Researcher: The target is the ribonuclease P protein component from Chloroflexota.

Target sequence: MHKKHRLRANADIERLRREGRSQAHPLLVILMLPNDREISRFGFAVGRRIGNAARRNQIKRRMREAVRHRLARQEVSSGWDVLLIARRPIAEASYQQVDEAIGLLLRRAKLVNEGLL

Starting binder: SEEFEQYVTKGYILLSESDDEEIDNAGEKAYNLYIEIESGLLSEEEKEEKMDEIKDIIKEYKEKLIKLNQ

Backbone model:
Amino acid sequence: MHKKHRLRANADIERLRREGRSQAHPLLVILMLPNDREISRFGFAVGRRIGNAARRNQIKRRMREAVRHRLARQEVSSGWDVLLIARRPIAEASYQQVDEAIGLLLRRAKLVNEGLL
Amino acid sequence: SEEFEQYVTKGYILLSESDDEEIDNAGEKAYNLYIEIESGLLSEEEKEEKMDEIKDIIKEYKEKLIKLNQ
Repeated sequence: MHKKHRLRANADIERLRREGRSQAHPLLVILMLPNDREISRFGFAVGRRIGNAARRNQIKRRMREAVRHRLARQEVSSGWDVLLIARRPIAEASYQQVDEAIGLLLRRAKLVNEGLL
Repeated sequence: SEEFEQYVTKGYILLSESDDEEIDNAGEKAYNLYIEIESGLLSEEEKEEKMDEIKDIIKEYKEKLIKLNQ
């Protein structure tokens, strides 16, 4: 995923946790807030009880890839900071299931460019 | 409703980040109940019962989290 789309600053992530609008899914949670930028930024959180470090990193990579290909296709609206939080059931999900979950969540959050669907 | 979804999600985030296993498990339990409500398969009475259970879980375990951090 391109560096410009990465949400990294702890202060920005904490603001999302505190103030973000959310949508639920069995595999993961999305939090979102408008930003004052021309692009959307994404962060990813995978809790310790989901798996060991290698497994958590694999899950993170899958979530990033699901977002990355949508950004590359210009399917995502600009101007949002987004945090994706893995739930425990994601540990048993395939990449396709993770990808579909992220697609669904982005659509329900109205972060999808309708003209490119 | 959107207000209830925010309540459950914020409760889940708070509880699921705890190092305490019981508190973490309670967060997942509360969110699983919310997923059931959103399934479209429950009567209105069943939804109300599960909403009350979620509220009870979140209230109880937020109190436990506060005590652990004292």

Modeller: All structures and outcomes here come from a prediction model rather than measurement, so real binding may differ.

Researcher: In the first trial, what does E5Q/E17A in the binder do to the predicted strength of the complex?

Modeller: Nothing notable. In helix 1, Q5 hydrogen-bonds to the backbone of target S22 instead of target A24. In the following loop, A17 gives up the salt bridge and packing with target R17, so that pairing appears dispensable here. The starting design remains the reference.

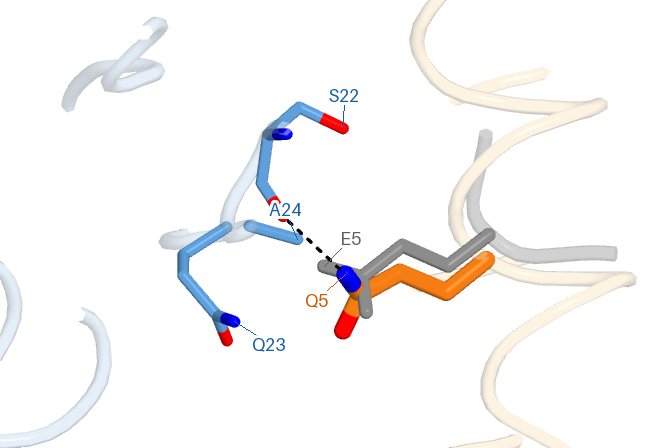
E5Q beside target S22, Q23 and A24, with the old side chain gray, the new one orange and target residues blue. Only one of the repeated predictions is pictured each time, with dashes for its possible hydrogen bonds; the text counts only contacts that most of the models share.

Researcher: How does predicted binding shift, if at all, with K10A/Y34S?

Modeller: Sharply downward, with no reliable placement of the binder. K10 hydrogen-bonds to the backbone of target G20, which alanine's side chain cannot do. Y34, in helix 2, rests against target A24, and serine offers much less surface. Either loss could be responsible.

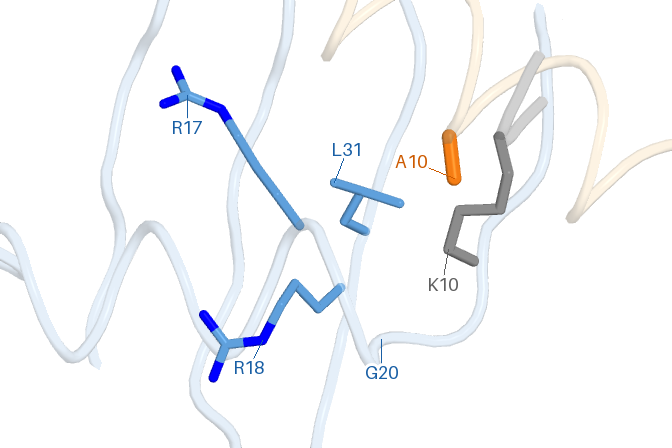
K10A with target R17, R18, G20 and L31.

Researcher: Assume Y12H/E17D/E21D/Y34W is introduced. Is binding predicted to drop?

Modeller: Yes, steeply, and the binding mode becomes uncertain. Y12 lies against target V29 and R87, a surface that the smaller, more polar histidine may cover poorly. The aspartates shorten the binder's reach toward target R17 and R49, while tryptophan adds bulk by target A24. Their effects cannot be separated.

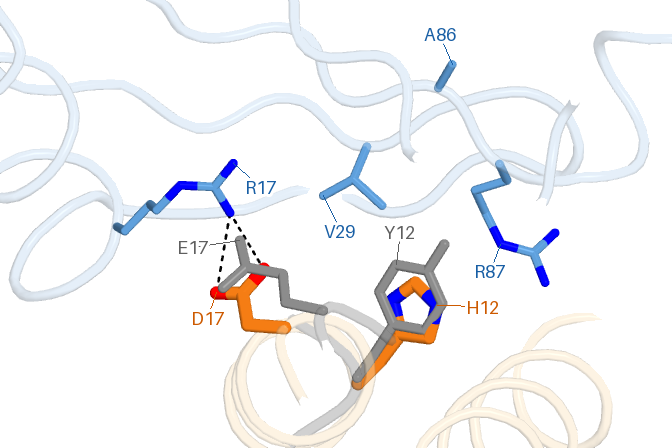
Y12H and E17D with target R17, V29, A86 and R87.

Researcher: Would N25D/N32Y tighten or loosen the modelled grip on the target?

Modeller: Loosen it greatly, leaving no dependable pose. In helix 2 of the reference, N25 hydrogen-bonds to target R88 and N32 to target R87. Aspartate should suit an arginine, so the bulky tyrosine is the likelier culprit, though this trial cannot show that.

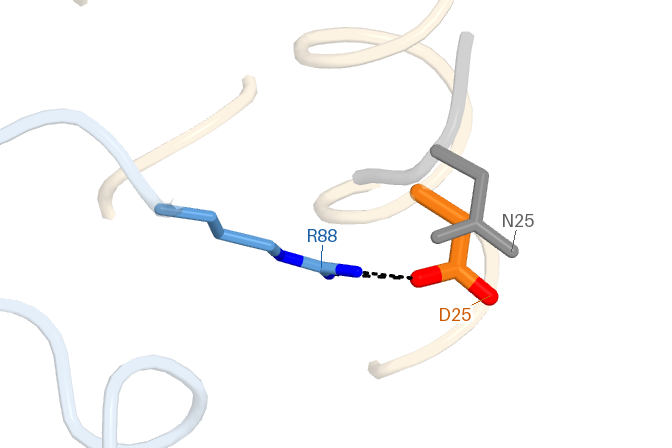
N25D beside target R88.

Researcher: What does D24A do to the computed strength of the complex?

Modeller: It strengthens it, and the variant becomes the reference. Binder D24, in helix 2, forms salt bridges with target R49 and R88. Alanine loses these but still nestles against R49, while binder E28 picks up a salt bridge with R88 and binder D19 a backbone hydrogen bond with target R48. Perhaps the smaller, helix-friendly residue lets the neighbouring acids settle better.

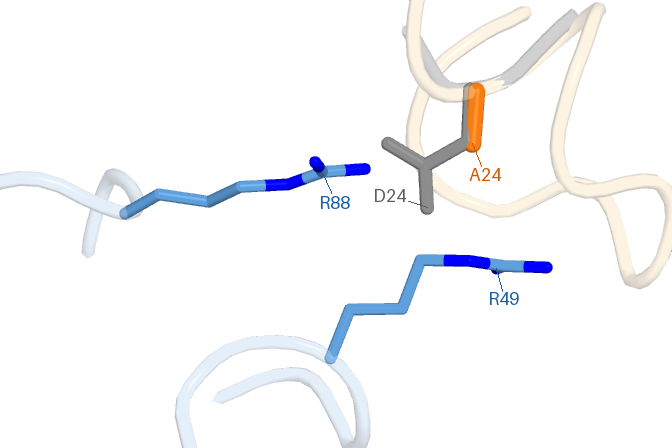
D24A with target R49 and R88.

Researcher: Can you tell me how predicted binding shifts with Y31W?

Modeller: It falls a long way, and the model cannot place the binder with confidence. Y31, in helix 2, fits against target A24, V29 and R87. As this is the only mutation, the site evidently wants more than just an aromatic ring. Tryptophan may be too wide, or the hydroxyl may be missed.

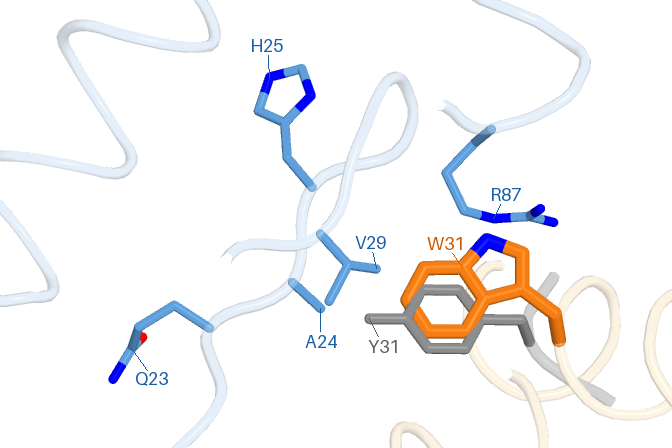
Y31W with target Q23, A24, H25, V29 and R87.

Researcher: Suppose S18G is introduced. Is binding predicted to drop?

Modeller: No, it is predicted to stay level. This loop residue hydrogen-bonds to target R49 through its backbone, and glycine does the same, so the serine side chain seems unnecessary. Binder E5, Q6 and E17 gain some packing, but the reference stays.

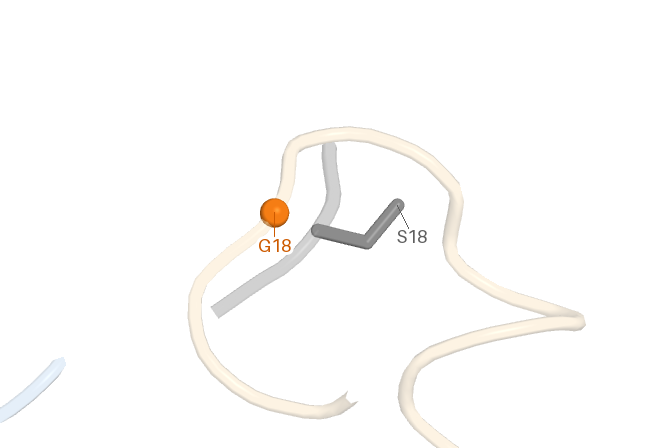
S18G, with no target residue near enough to be drawn.

Researcher: Would G11S/D20S/E38Q/K55I tighten or loosen the predicted grip?

Modeller: Neither, likely. Binder positions 11 and 55 make no lasting target contact before or after, and Q38 only grazes target A24. Where D20 merely brushes target R49, S20 makes a backbone hydrogen bond, and binder E21 gains a salt bridge to the same arginine. These additions bring no clear benefit and are not kept.

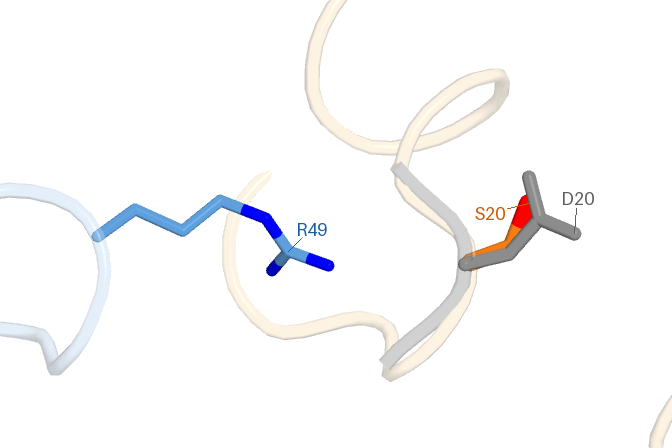
D20S beside target R49.

Researcher: What does E5L/Y12H/D20A/E21R do to the modelled strength of the complex?

Modeller: It weakens it severely, and no trustworthy pose emerges. Leucine cannot make E5's hydrogen bond to the backbone of target A24. Near target R49, one acid disappears and another becomes a potentially repulsive arginine. Histidine again replaces the tyrosine against target V29 and R87. Both trials containing Y12H fare badly, but neither isolates it.

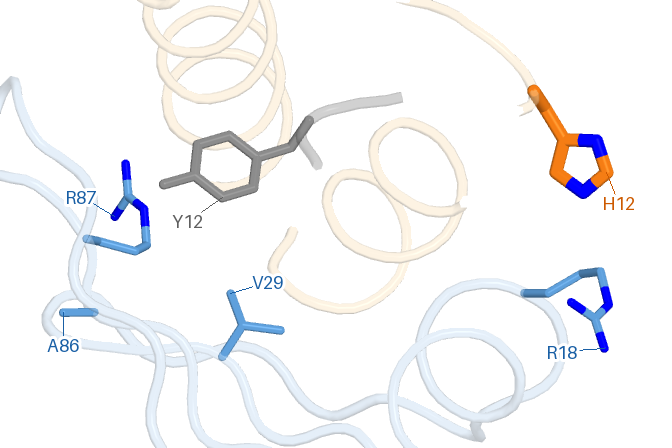
Y12H, laid onto the earlier design's pose, with target R18, V29, A86 and R87.

Researcher: Which way, if any, does predicted binding move with N25Y/I35F?

Modeller: Downward, so the reference holds. Y25 loses asparagine's hydrogen bond to target R88, and binder E28 loses its salt bridge there too. F35 keeps isoleucine's contacts with target H25 and P26 and adds target A24, while binder T9 loses its hydrogen bond to target S22. The extra packing apparently fails to repay the polar losses.

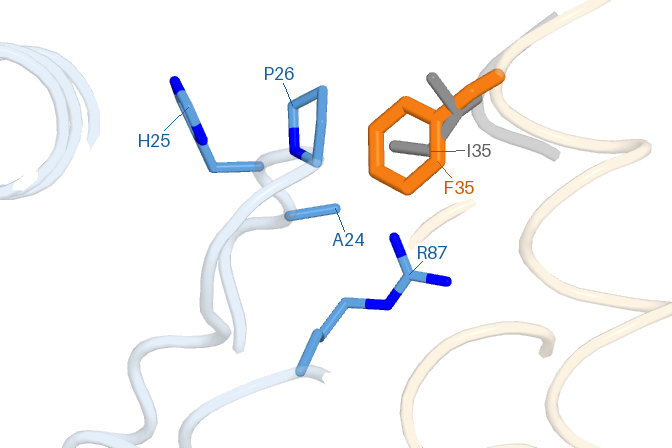
I35F with target A24, H25, P26 and R87.

Researcher: Assume Q6D/T9P/Y34L/E38M is introduced. Is binding expected to drop?

Modeller: No, it is predicted to rise, making this the new reference. Q6 already hydrogen-bonds to target S22, but D6 engages that strand residue more fully, with backbone atoms taking part on both sides. P9 gives up threonine's hydrogen bond and sits against target S22 and A24. L34 has less contact with target A24 than tyrosine did, whereas M38 now reaches it.

Elsewhere, binder S16 and E21 engage target R49, and binder Y31 hydrogen-bonds to the backbone of target H25. The binder may be seated better overall, but no single mutation can claim the credit.

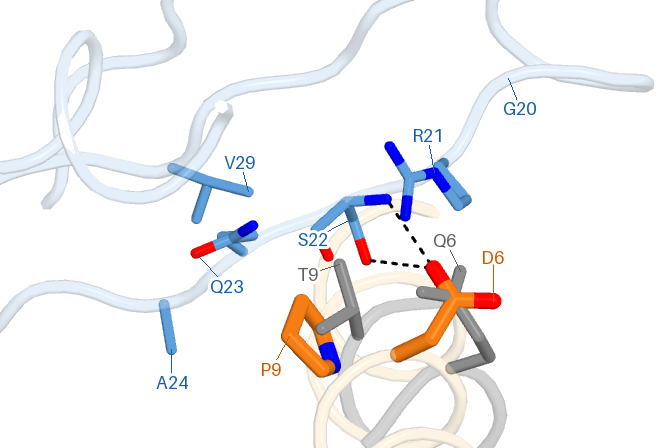
Q6D and T9P with target G20, R21, S22, Q23, A24 and V29.

Researcher: Would D6Q/P9L/E17I/N32R tighten or loosen the computed grip?

Modeller: Loosen it drastically, with no convincing docked arrangement. Isoleucine cannot form the salt bridge to target R17, and glutamine replaces D6 at target S22, though earlier designs tolerate both glutamine there and loss of that bridge. More suspect are leucine crowding the target strand at position 9 and arginine facing target R87, formerly N32's hydrogen-bond partner.

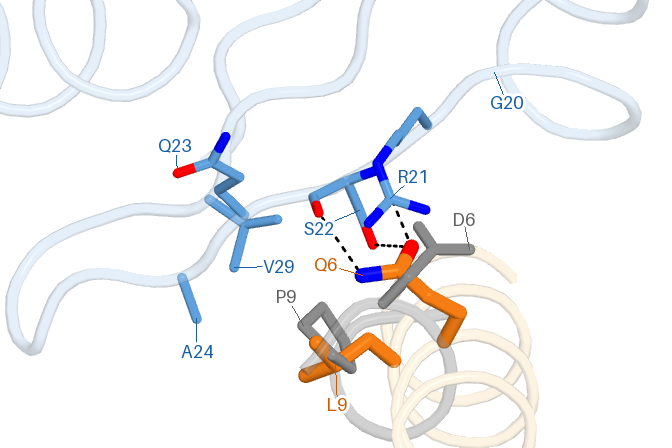
D6Q and P9L with target G20, R21, S22, Q23, A24 and V29.

Researcher: What does E17D/E28R do to the predicted strength of the complex?

Modeller: It weakens it greatly, leaving the pose unresolved. Binder E28, in helix 2, forms salt bridges with target R87 and R88, so arginine there would replace attraction with repulsion. That is a plausible cause, but E17D, which shortens the partner of target R17, appears in an earlier poor variant and cannot be cleared.

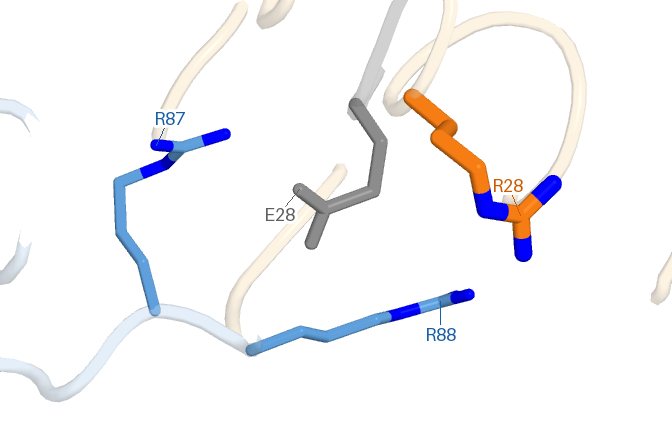
E28R, laid onto the earlier design's pose, with target R87 and R88.

Researcher: How does predicted binding shift with D6L/P9R/I13V/D19E?

Modeller: Far downward, with no settled position for the binder. Leucine removes the side-chain hydrogen bonding to target S22, and arginine puts a long cation beside that strand. Valine trims I13, which covers the hydrophobic target residues L31 and I85. Glutamate lengthens D19, the loop residue bonded to target R48 and R49. Any of these could contribute.

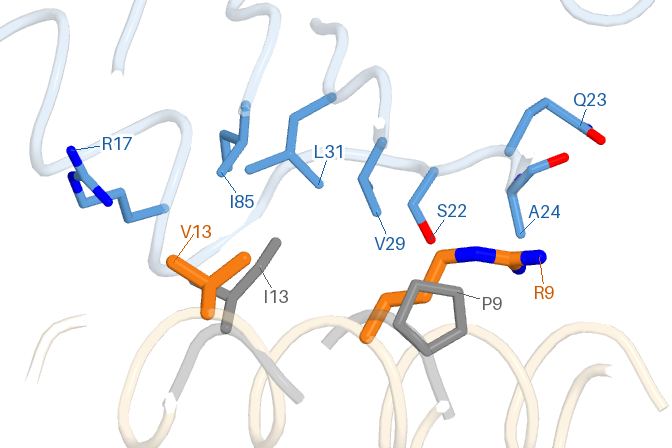
P9R and I13V with target R17, S22, Q23, A24, V29, L31 and I85.

Researcher: Assume N25D is introduced alone. Is binding predicted to drop?

Modeller: No, it is expected to stay level, and the reference is unchanged. The hydrogen bond to target R88 becomes a salt bridge, so either small polar residue seems to serve. This points toward N32Y as the trouble in the earlier pair, although the surrounding sequence now differs.

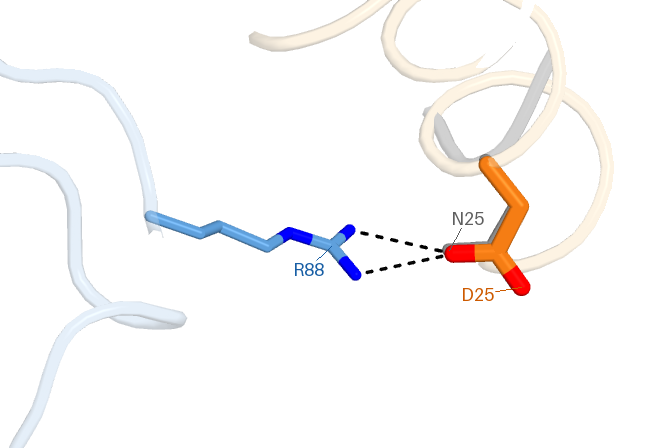
N25D next to target R88.

Researcher: Would E5S/D6E/A24D/I35V tighten or loosen the modelled grip?

Modeller: Loosen it a great deal, and the pose is no longer credible. Binder E5 only skims target S22 in this reference, but lengthening D6 could upset its hydrogen bonds there. A24D reverses the earlier favorable mutation beside target R49, and valine offers target H25 and P26 less surface. The starting design docks with D24, so that reversal alone seems an insufficient explanation.

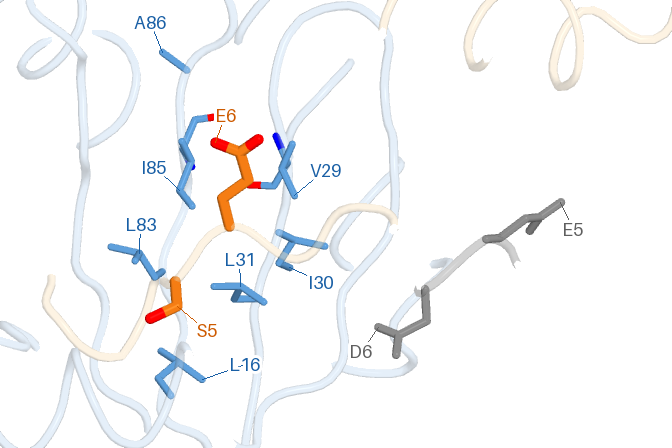
D6E and E5S, laid onto the earlier design's pose, with target L16, V29, I30, L31, L83, I85 and A86.

Researcher: What does P9G/D52S do to the predicted strength of the complex?

Modeller: It strengthens it, and both mutations are kept. G9 loses most of proline's contact with target S22 and A24, but binder E5 now lies against target Q23 and A24 and hydrogen-bonds to the latter's backbone. Removing proline may let helix 1 approach the strand more comfortably. Position 52, in helix 3, has no steady target contact either way, though an indirect effect remains possible.

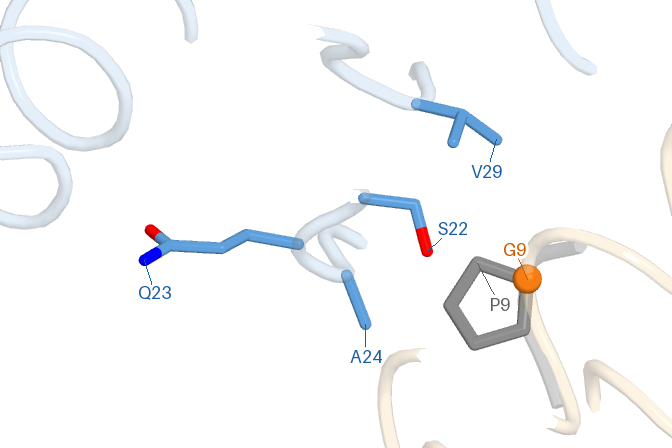
P9G with target S22, Q23, A24 and V29.

Researcher: Which design is best overall?

Modeller: That last variant, carrying Q6D/T9G/D24A/Y34L/E38M/D52S. It is predicted to bind far better than the start, with a confidently modelled interface.

Final binder: SEEFEDYVGKGYILLSESDDEEIANAGEKAYNLLIEIMSGLLSEEEKEEKMSEIKDIIKEYKEKLIKLNQ

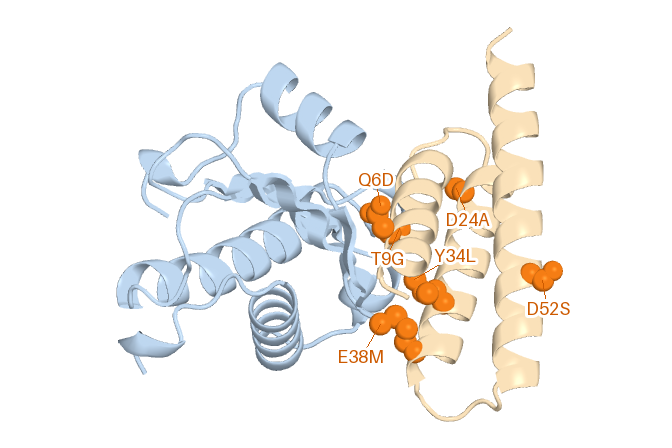
The final complex, with the target pale blue, the binder pale orange and side chains that differ from the start as orange spheres.

Researcher: What does this target want from a binder?

Modeller: Along the target's G20 to A24 stretch, the predictions favor hydrogen-bonding side chains at binder positions 5, 6 and 10, with something compact at 9. They favor hydrophobic cover from binder Y12, I13 and Y31 over target V29, L31 and I85, with I35 against target H25 and P26, and L34 and M38 by target A24.

For the target's arginines, they favor acids and small polar groups: binder D19 and E21 toward R48 and R49, supported by the loop backbone, and E28, N32 and asparagine or aspartate at 25 toward R87 and R88. More acid is not always better, since alanine outperforms aspartate at binder position 24.

The clearest thing to avoid is tryptophan at 31. Less certainly, because they appear only in combinations, the predictions disfavor histidine at 12, bulky residues at 9, 25 or 32, and positive charges facing the target's arginines.